The target was adenosylcobinamide kinase/adenosylcobinamide-phosphate guanylyltransferase from Bacillota.

Target sequence: MVLIIGGAFQGKLDYAKAEYGLQEKDVFHCDGGSMALDFDKKIINNMQRFVLACVREDIDPRECIDEHADKLHDKIIICDDISQGVVPMDATEREWREMTGRCLVHLGQQADKVIRVFCGIPEVIKGE

Starting minibinder: SMSPREKVYYLADNINYEYLPPEARNALKALFEPVVKPEVKYTKEEVKEISAILEKYKKNFTEEEIEILDELVEYLLSQ

Backbone model:
Amino acid sequence: MVLIIGGAFQGKLDYAKAEYGLQEKDVFHCDGGSMALDFDKKIINNMQRFVLACVREDIDPRECIDEHADKLHDKIIICDDISQGVVPMDATEREWREMTGRCLVHLGQQADKVIRVFCGIPEVIKGE
Amino acid sequence: SMSPREKVYYLADNINYEYLPPEARNALKALFEPVVKPEVKYTKEEVKEISAILEKYKKNFTEEEIEILDELVEYLLSQ
Repeated sequence: MVLIIGGAFQGKLDYAKAEYGLQEKDVFHCDGGSMALDFDKKIINNMQRFVLACVREDIDPRECIDEHADKLHDKIIICDDISQGVVPMDATEREWREMTGRCLVHLGQQADKVIRVFCGIPEVIKGE
Repeated sequence: SMSPREKVYYLADNINYEYLPPEARNALKALFEPVVKPEVKYTKEEVKEISAILEKYKKNFTEEEIEILDELVEYLLSQ
């Protein structure tokens, strides 16, 4: 499993497509309205939106990740690091930010490679 | 006082890179690369070109961001 992290709108998806020779048809976009993942896609983008769906349903996203570990082991998971910036006043947003951080730690422990992308620049954090 | 690398990460966390015009995105990436990748080196003329491009897009950045961008340019010119 490859984990690609960084701030919103830093070029993570474009990097992933270019680096792994993939196209938009290979991408599943999490939208925050469903906990469903499309395991026929190589790239799972916006994993923080999957976390949001779990938070809204009062479900720990890490349990869902573990349940599907056999299907996730060969995926490229892209997730915004939303732990930075001003602390939200909304309780659901605070829980979402906290749980996304915990989920990133959990995914990072499972990943063979972790890449941070900032302003289109990749930085290998784990693996290699 | 932030190190040059810390300045890059601070700006990256605050700038919506994908919303910038393509020329500004390329210039920002070009400014940051030699700070975070020691194998990437530019001449002083190249750094000045990057700075000139970023100046064209100064309205896309906050005053704080412009100040830090200028500090990075000065850092690279001092190398």

All structures and binding effects described here were computed rather than measured, and may be mistaken.

## Mutant 1: Phe32→Tyr

Phe32→Tyr, in the binder's second helix, was predicted to weaken binding relative to the starting design, which remained the reference. Phe32 had rested against target Cys119, whereas the mutant could not be placed reliably. The added hydroxyl may have been hard to bury without a hydrogen-bonding partner.

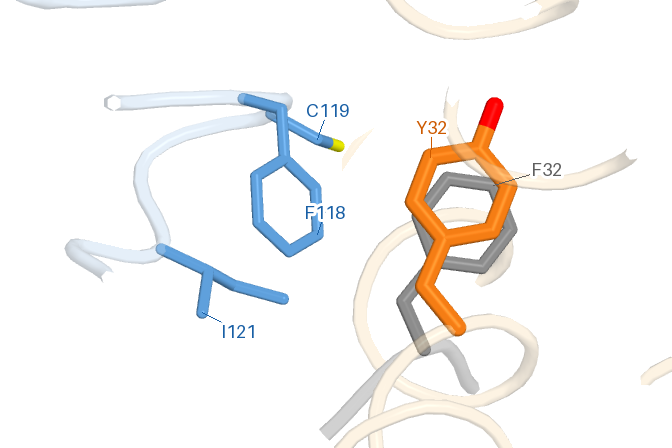
Phe32→Tyr, with the old side chain gray, the new one orange, and target Phe118, Cys119 and Ile121 blue. Here and below, any dashes link polar atoms that lie close in one sampled model; the description keeps to bonds found in a majority of the models.

## Mutant 2: Asn16→Met

With Asn16→Met, in the loop after the binder's first helix, predicted affinity was higher. Asparagine had only grazed target Phe9 and Gln10, while methionine lay against Phe9, plausibly because a flexible, nonpolar side chain suited the aromatic ring. This mutant became the reference.

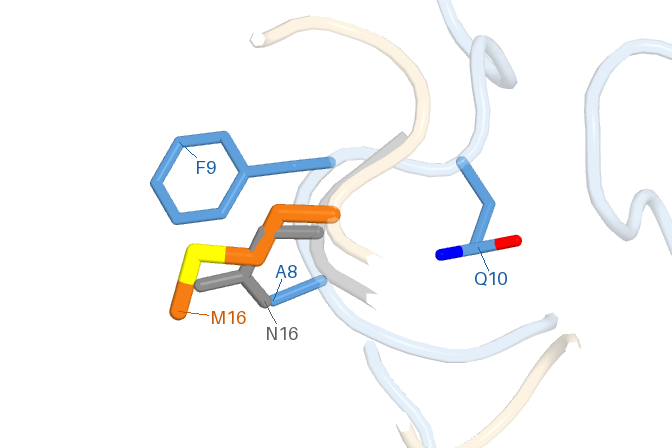
Asn16→Met beside target Ala8, Phe9 and Gln10.

## Mutant 3: Tyr17→Phe

The loop mutant Tyr17→Phe was expected to be a weaker binder and was dropped. Tyr17 had made a backbone-to-backbone hydrogen bond with target Phe9 and touched Gln10, Cys119 and Gly120. No dependable pose emerged without its hydroxyl, which these contacts did not explain.

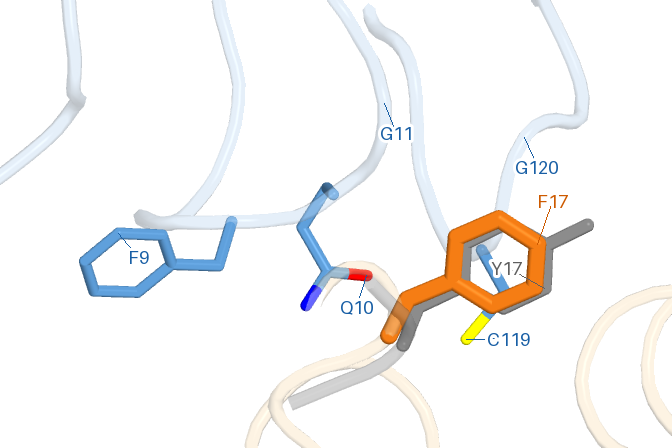
Tyr17→Phe among target Phe9, Gln10, Cys119 and Gly120.

## Mutant 4: Ala12→Ser

Ala12→Ser, in the first helix, left predicted affinity about the same, and the reference kept alanine. Both residues hydrogen-bonded through their backbone to target Gln10 and sat against Phe118. A small hydroxyl apparently fitted here but added nothing.

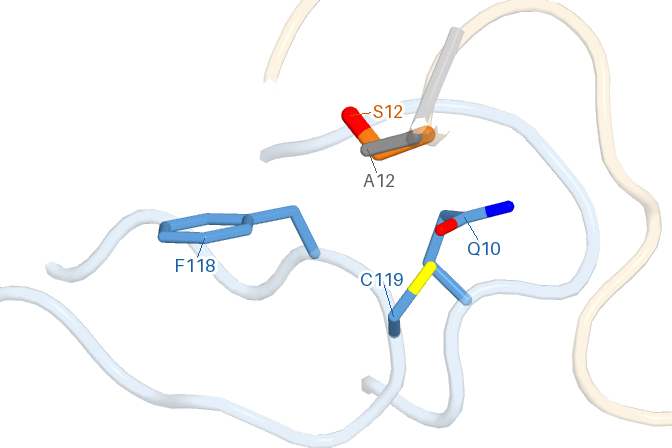
Ala12→Ser with target Gln10, Phe118 and Cys119.

## Mutant 5: Tyr17→Phe, Arg25→Phe, Lys29→Arg

Together, Tyr17→Phe, Arg25→Phe and Lys29→Arg were predicted to strengthen binding greatly, and all three entered the reference. In the second helix, Arg25 had made no lasting contact, but Phe25 covered target Gln10, Cys119 and Gly120. Arg29 kept the lysine's contact with target Ile121 and also reached Gly120. Phe17 lay against target Phe9, Gln10 and Cys119, without the tyrosine's backbone hydrogen bond.

Elsewhere, binder Asp13 gained a salt bridge to target Arg116. The binder loop lost its backbone hydrogen bonds from Ile15 to target Gln10 and from Glu18 to target Phe9, and Met16 came off Phe9. New nonpolar packing may have outweighed these losses. No single substitution could be credited, though Tyr17→Phe, unfavorable alone, was at least tolerable in this company.

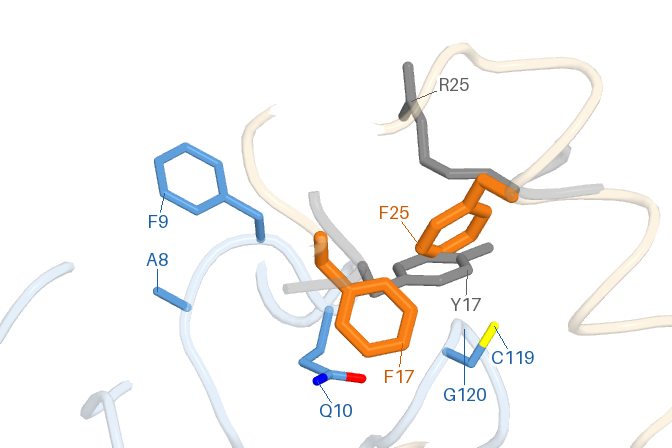
Tyr17→Phe and Arg25→Phe near target Phe9, Gln10, Cys119 and Gly120, with the old binder superimposed on the new pose.

## Mutant 6: Met16→Asn, Glu33→Leu, Leu54→Val

The mutant combining Met16→Asn, Glu33→Leu and Leu54→Val was expected to be a stronger binder and became the reference. Neither position 16 nor position 54, in the third helix, held a steady target contact before or after. Leu33, in the second helix, met target Ile121 as glutamate had. Binder Tyr9 gained contact with target Arg116, while binder Leu28 drew away from target Cys119. A better hydrophobic match to Ile121 was a plausible cause, but was not tested alone.

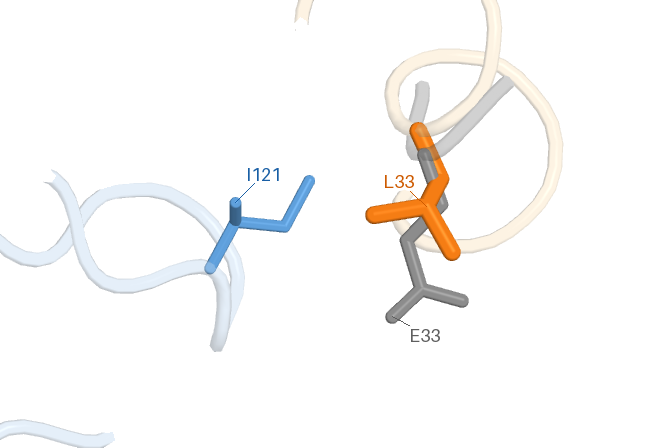
Glu33→Leu next to target Ile121.

## Mutant 7: Asp13→Leu

Predicted affinity was lower with Asp13→Leu, in the first helix, so aspartate stayed. Both side chains touched target Gln84, leaving no obvious explanation. The negative charge may have mattered, since Asp13 had paired with target Arg116 in earlier models.

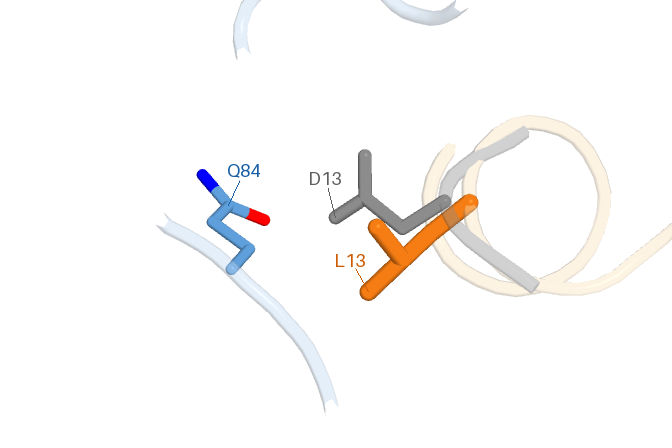
Asp13→Leu next to target Gln84.

## Mutant 8: Ala12→Leu, Phe25→Tyr, Leu33→Gln

Ala12→Leu, Phe25→Tyr and Leu33→Gln were predicted to weaken binding sharply and were discarded. In the reference, Ala12 sat against target Phe118, Phe25 against Gln10, Cys119 and Gly120, and Leu33 against Ile121. The mutant had no trustworthy pose; crowding at position 12 or polarity at the other two could have contributed.

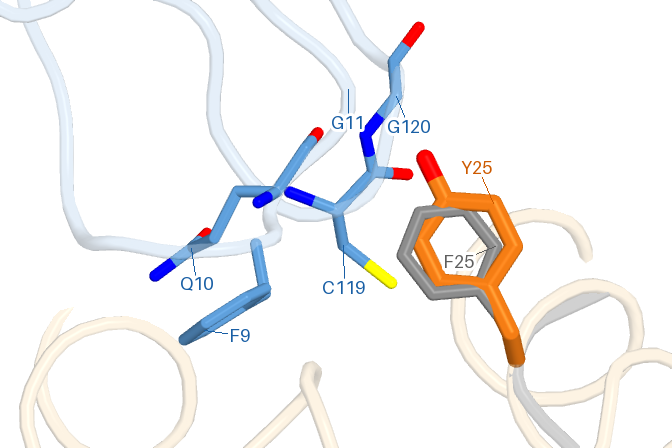
Phe25→Tyr near target Gln10, Cys119 and Gly120, with the mutant superimposed on the reference pose.

## Mutant 9: Phe17→Tyr, Phe25→Arg, Leu33→Glu

With Phe17→Tyr, Phe25→Arg and Leu33→Glu, all returns to starting residues, predicted affinity was far lower, and the reference stood. The binding mode became uncertain. The outgoing side chains had covered target Phe9, Gln10 and Cys119 through Ile121, suggesting that their nonpolar surface mattered collectively.

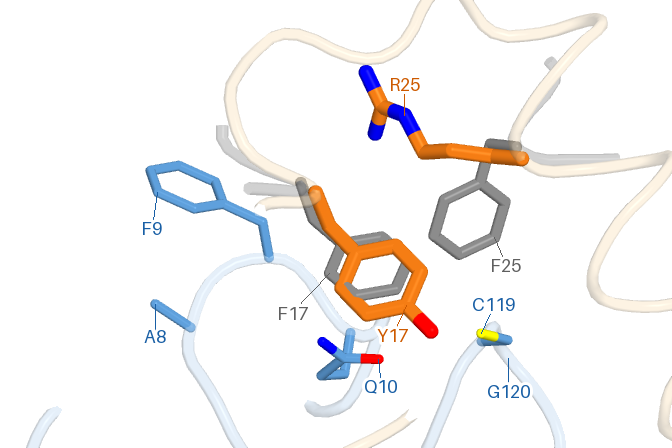
Phe17→Tyr and Phe25→Arg with target Phe9, Gln10, Cys119 and Gly120.

## Mutant 10: Phe25→Tyr

Phe25→Tyr alone was expected to give a much weaker binder and was not kept. Tyrosine still touched target Cys119 and formed hydrogen bonds to the backbone of Gln10 and Gly120, where phenylalanine had simply packed. Binder Arg29 lost its contact with target Gly120. Perhaps the new bonds failed to repay the cost of stripping water from the hydroxyl and making room for it.

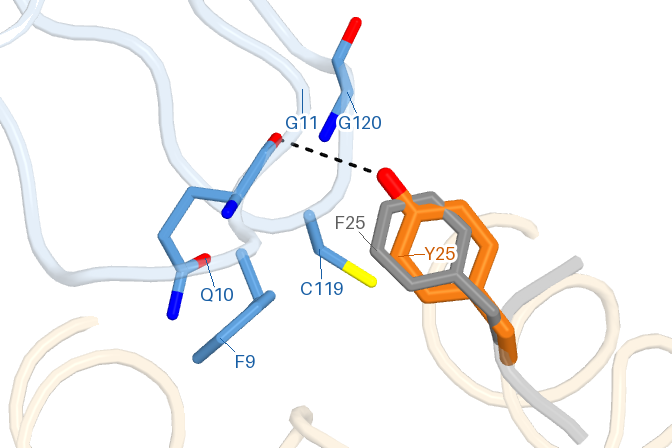
Phe25→Tyr among target Phe9, Gln10, Cys119 and Gly120.

## Mutant 11: Arg5→Lys, Phe17→Tyr, Phe25→Arg

Combining Arg5→Lys, Phe17→Tyr and Phe25→Arg was predicted to weaken binding severely, leaving the reference unchanged. No convincing complex was modelled. Arg5, in the first helix, had formed a salt bridge with target Glu123, and lysine preserved that charge. Replacing both phenylalanines over target Gln10 and Cys119 therefore seemed the likelier cause, though it was not isolated.

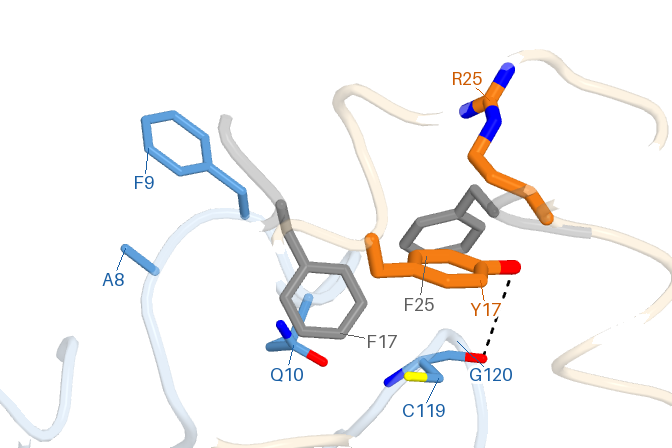
Phe17→Tyr and Phe25→Arg beside target Phe9, Gln10, Cys119 and Gly120.

## Mutant 12: Ala12→Thr, Glu18→Trp, Leu33→Tyr

For Ala12→Thr, Glu18→Trp and Leu33→Tyr, predicted affinity was much lower, and none was retained. The original side chains had touched target Phe118, Phe9 and Ile121, respectively. Each replacement was bulkier, so crowding was possible, but the mutant's placement was too uncertain to tell.

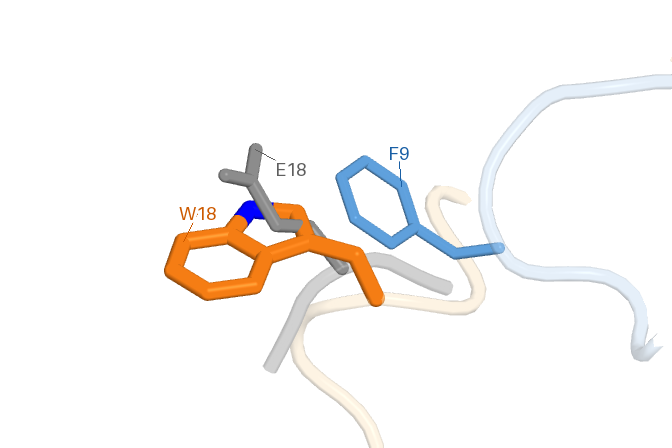
Glu18→Trp near target Phe9, with the mutant superimposed on the reference pose.

## Mutant 13: Tyr9→Asp, Phe17→Val, Leu33→Val

The mutant carrying Tyr9→Asp, Phe17→Val and Leu33→Val was expected to be a far weaker binder and was set aside. It gave no reliable pose. Tyr9, in the first helix, had lain against target Arg116 and Phe118 and hydrogen-bonded to Glu123, which aspartate might repel. The valines may also have fallen short of target Phe9 and Ile121.

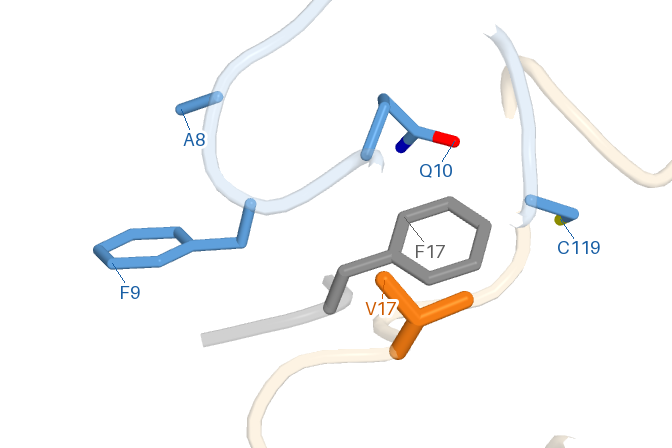
Phe17→Val with target Ala8, Phe9, Gln10 and Cys119.

## Mutant 14: Glu18→Leu

Glu18→Leu, in the binder loop, was predicted to weaken binding greatly, so glutamate remained. Both residues leaned on target Phe9, and the contacts did not account for the drop. A hydrophobic side chain was evidently no automatic gain beside an aromatic ring.

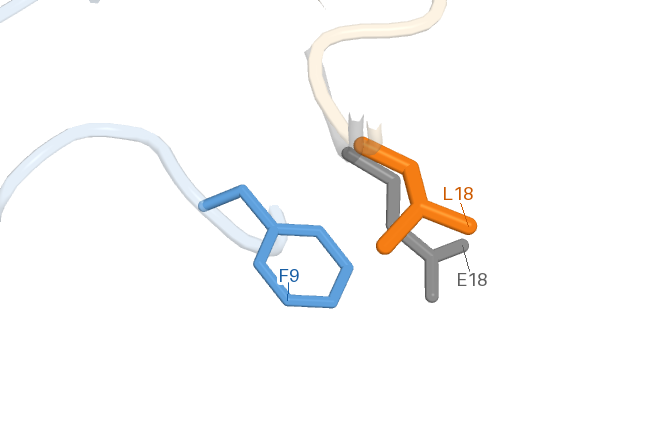
Glu18→Leu next to target Phe9.

## Mutant 15: Arg5→Leu, Ala12→Leu, Leu28→Val

With Arg5→Leu, Ala12→Leu and Leu28→Val, predicted affinity was far lower, and the reference held. The mutant's position on the target was unresolved. Leu5 could not replace the salt bridge to target Glu123, and Leu12 may have crowded target Phe118. Leu28, in the second helix, had only brushed target Cys119, but its share could not be separated.

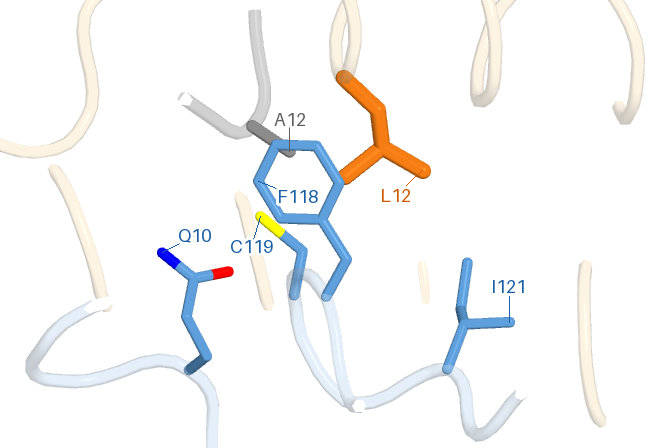
Ala12→Leu with target Gln10, Phe118, Cys119 and Ile121.

## Mutant 16: Phe17→Tyr, Phe25→Lys, Asn26→Asp

Phe17→Tyr, Phe25→Lys and Asn26→Asp were expected to make a much weaker binder and were not adopted. No well-defined complex emerged. Asn26, in the second helix, had no persistent target contact, so suspicion again fell on losing the two phenylalanines over target Gln10 and Cys119.

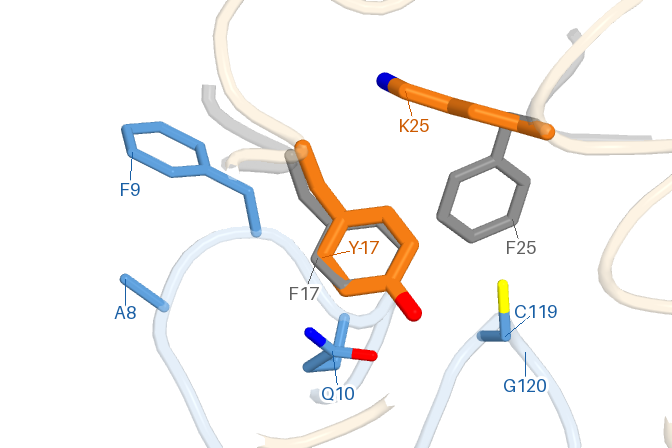
Phe17→Tyr and Phe25→Lys with target Phe9, Gln10, Cys119 and Gly120.

## Mutant 17: Ala12→Tyr, Glu18→Phe, Phe25→Trp

Ala12→Tyr, Glu18→Phe and Phe25→Trp together were predicted to weaken binding sharply and were discarded. The mutant could not be positioned with confidence. Large rings may have overfilled the spaces where Ala12 met target Phe118 and Phe25 met target Cys119, and replacing Glu18 beside target Phe9 had already been costly with leucine.

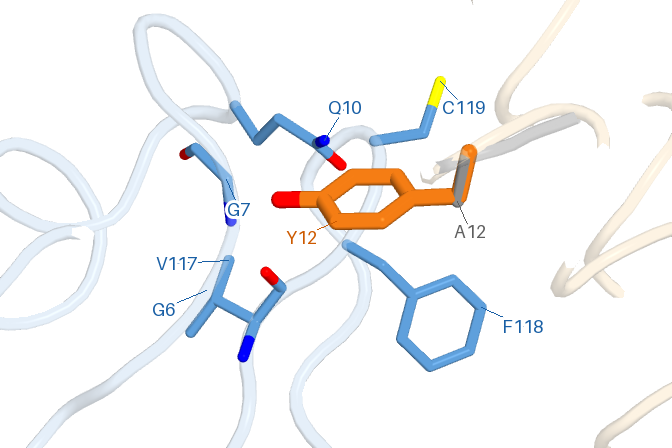
Ala12→Tyr near target Gln10, Val117, Phe118 and Cys119, with the mutant superimposed on the reference pose.

## The overall best design

Mutant 6 was the best design, expected to be a far stronger binder than the start, and its interface was modelled with confidence. It carried Tyr17→Phe, Arg25→Phe, Lys29→Arg, Glu33→Leu and Leu54→Val.

Final sequence: SMSPREKVYYLADNINFEYLPPEAFNALRALFLPVVKPEVKYTKEEVKEISAIVEKYKKNFTEEEIEILDELVEYLLSQ

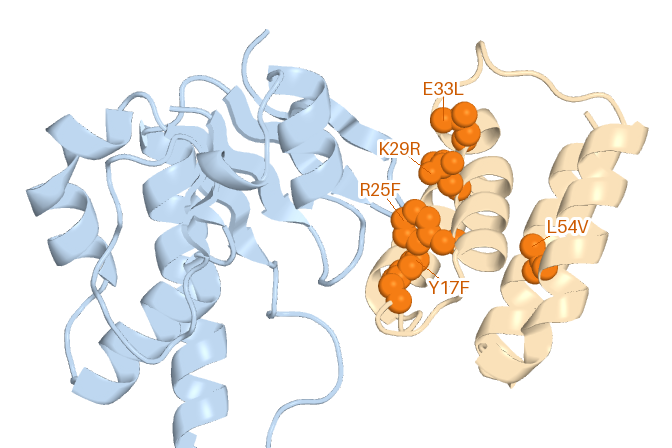
The final complex, with the target pale blue, the binder pale orange, and side chains that differ from the start as orange spheres.

The predictions favored a largely nonpolar binder surface over target Phe9, Gln10 and Phe118 through Ile121. That meant phenylalanines at binder positions 17, 25 and 32 around target Cys119, with Leu33, Val36 and the long Arg29 side chain against target Ile121. Binder Val8, Tyr9 and a small residue at 12, alanine or serine, covered target Phe118. Among polar features, the favored design kept Arg5 and Tyr9 paired with target Glu123, and acidic residues at binder positions 13 and 18.

The predictions disfavored tyrosine at binder positions 25 or 32, even when it formed new hydrogen bonds at 25, and leucine at 13 or 18. Bulk at 12 and charge at 25 also looked best avoided, although that evidence came only from combined substitutions.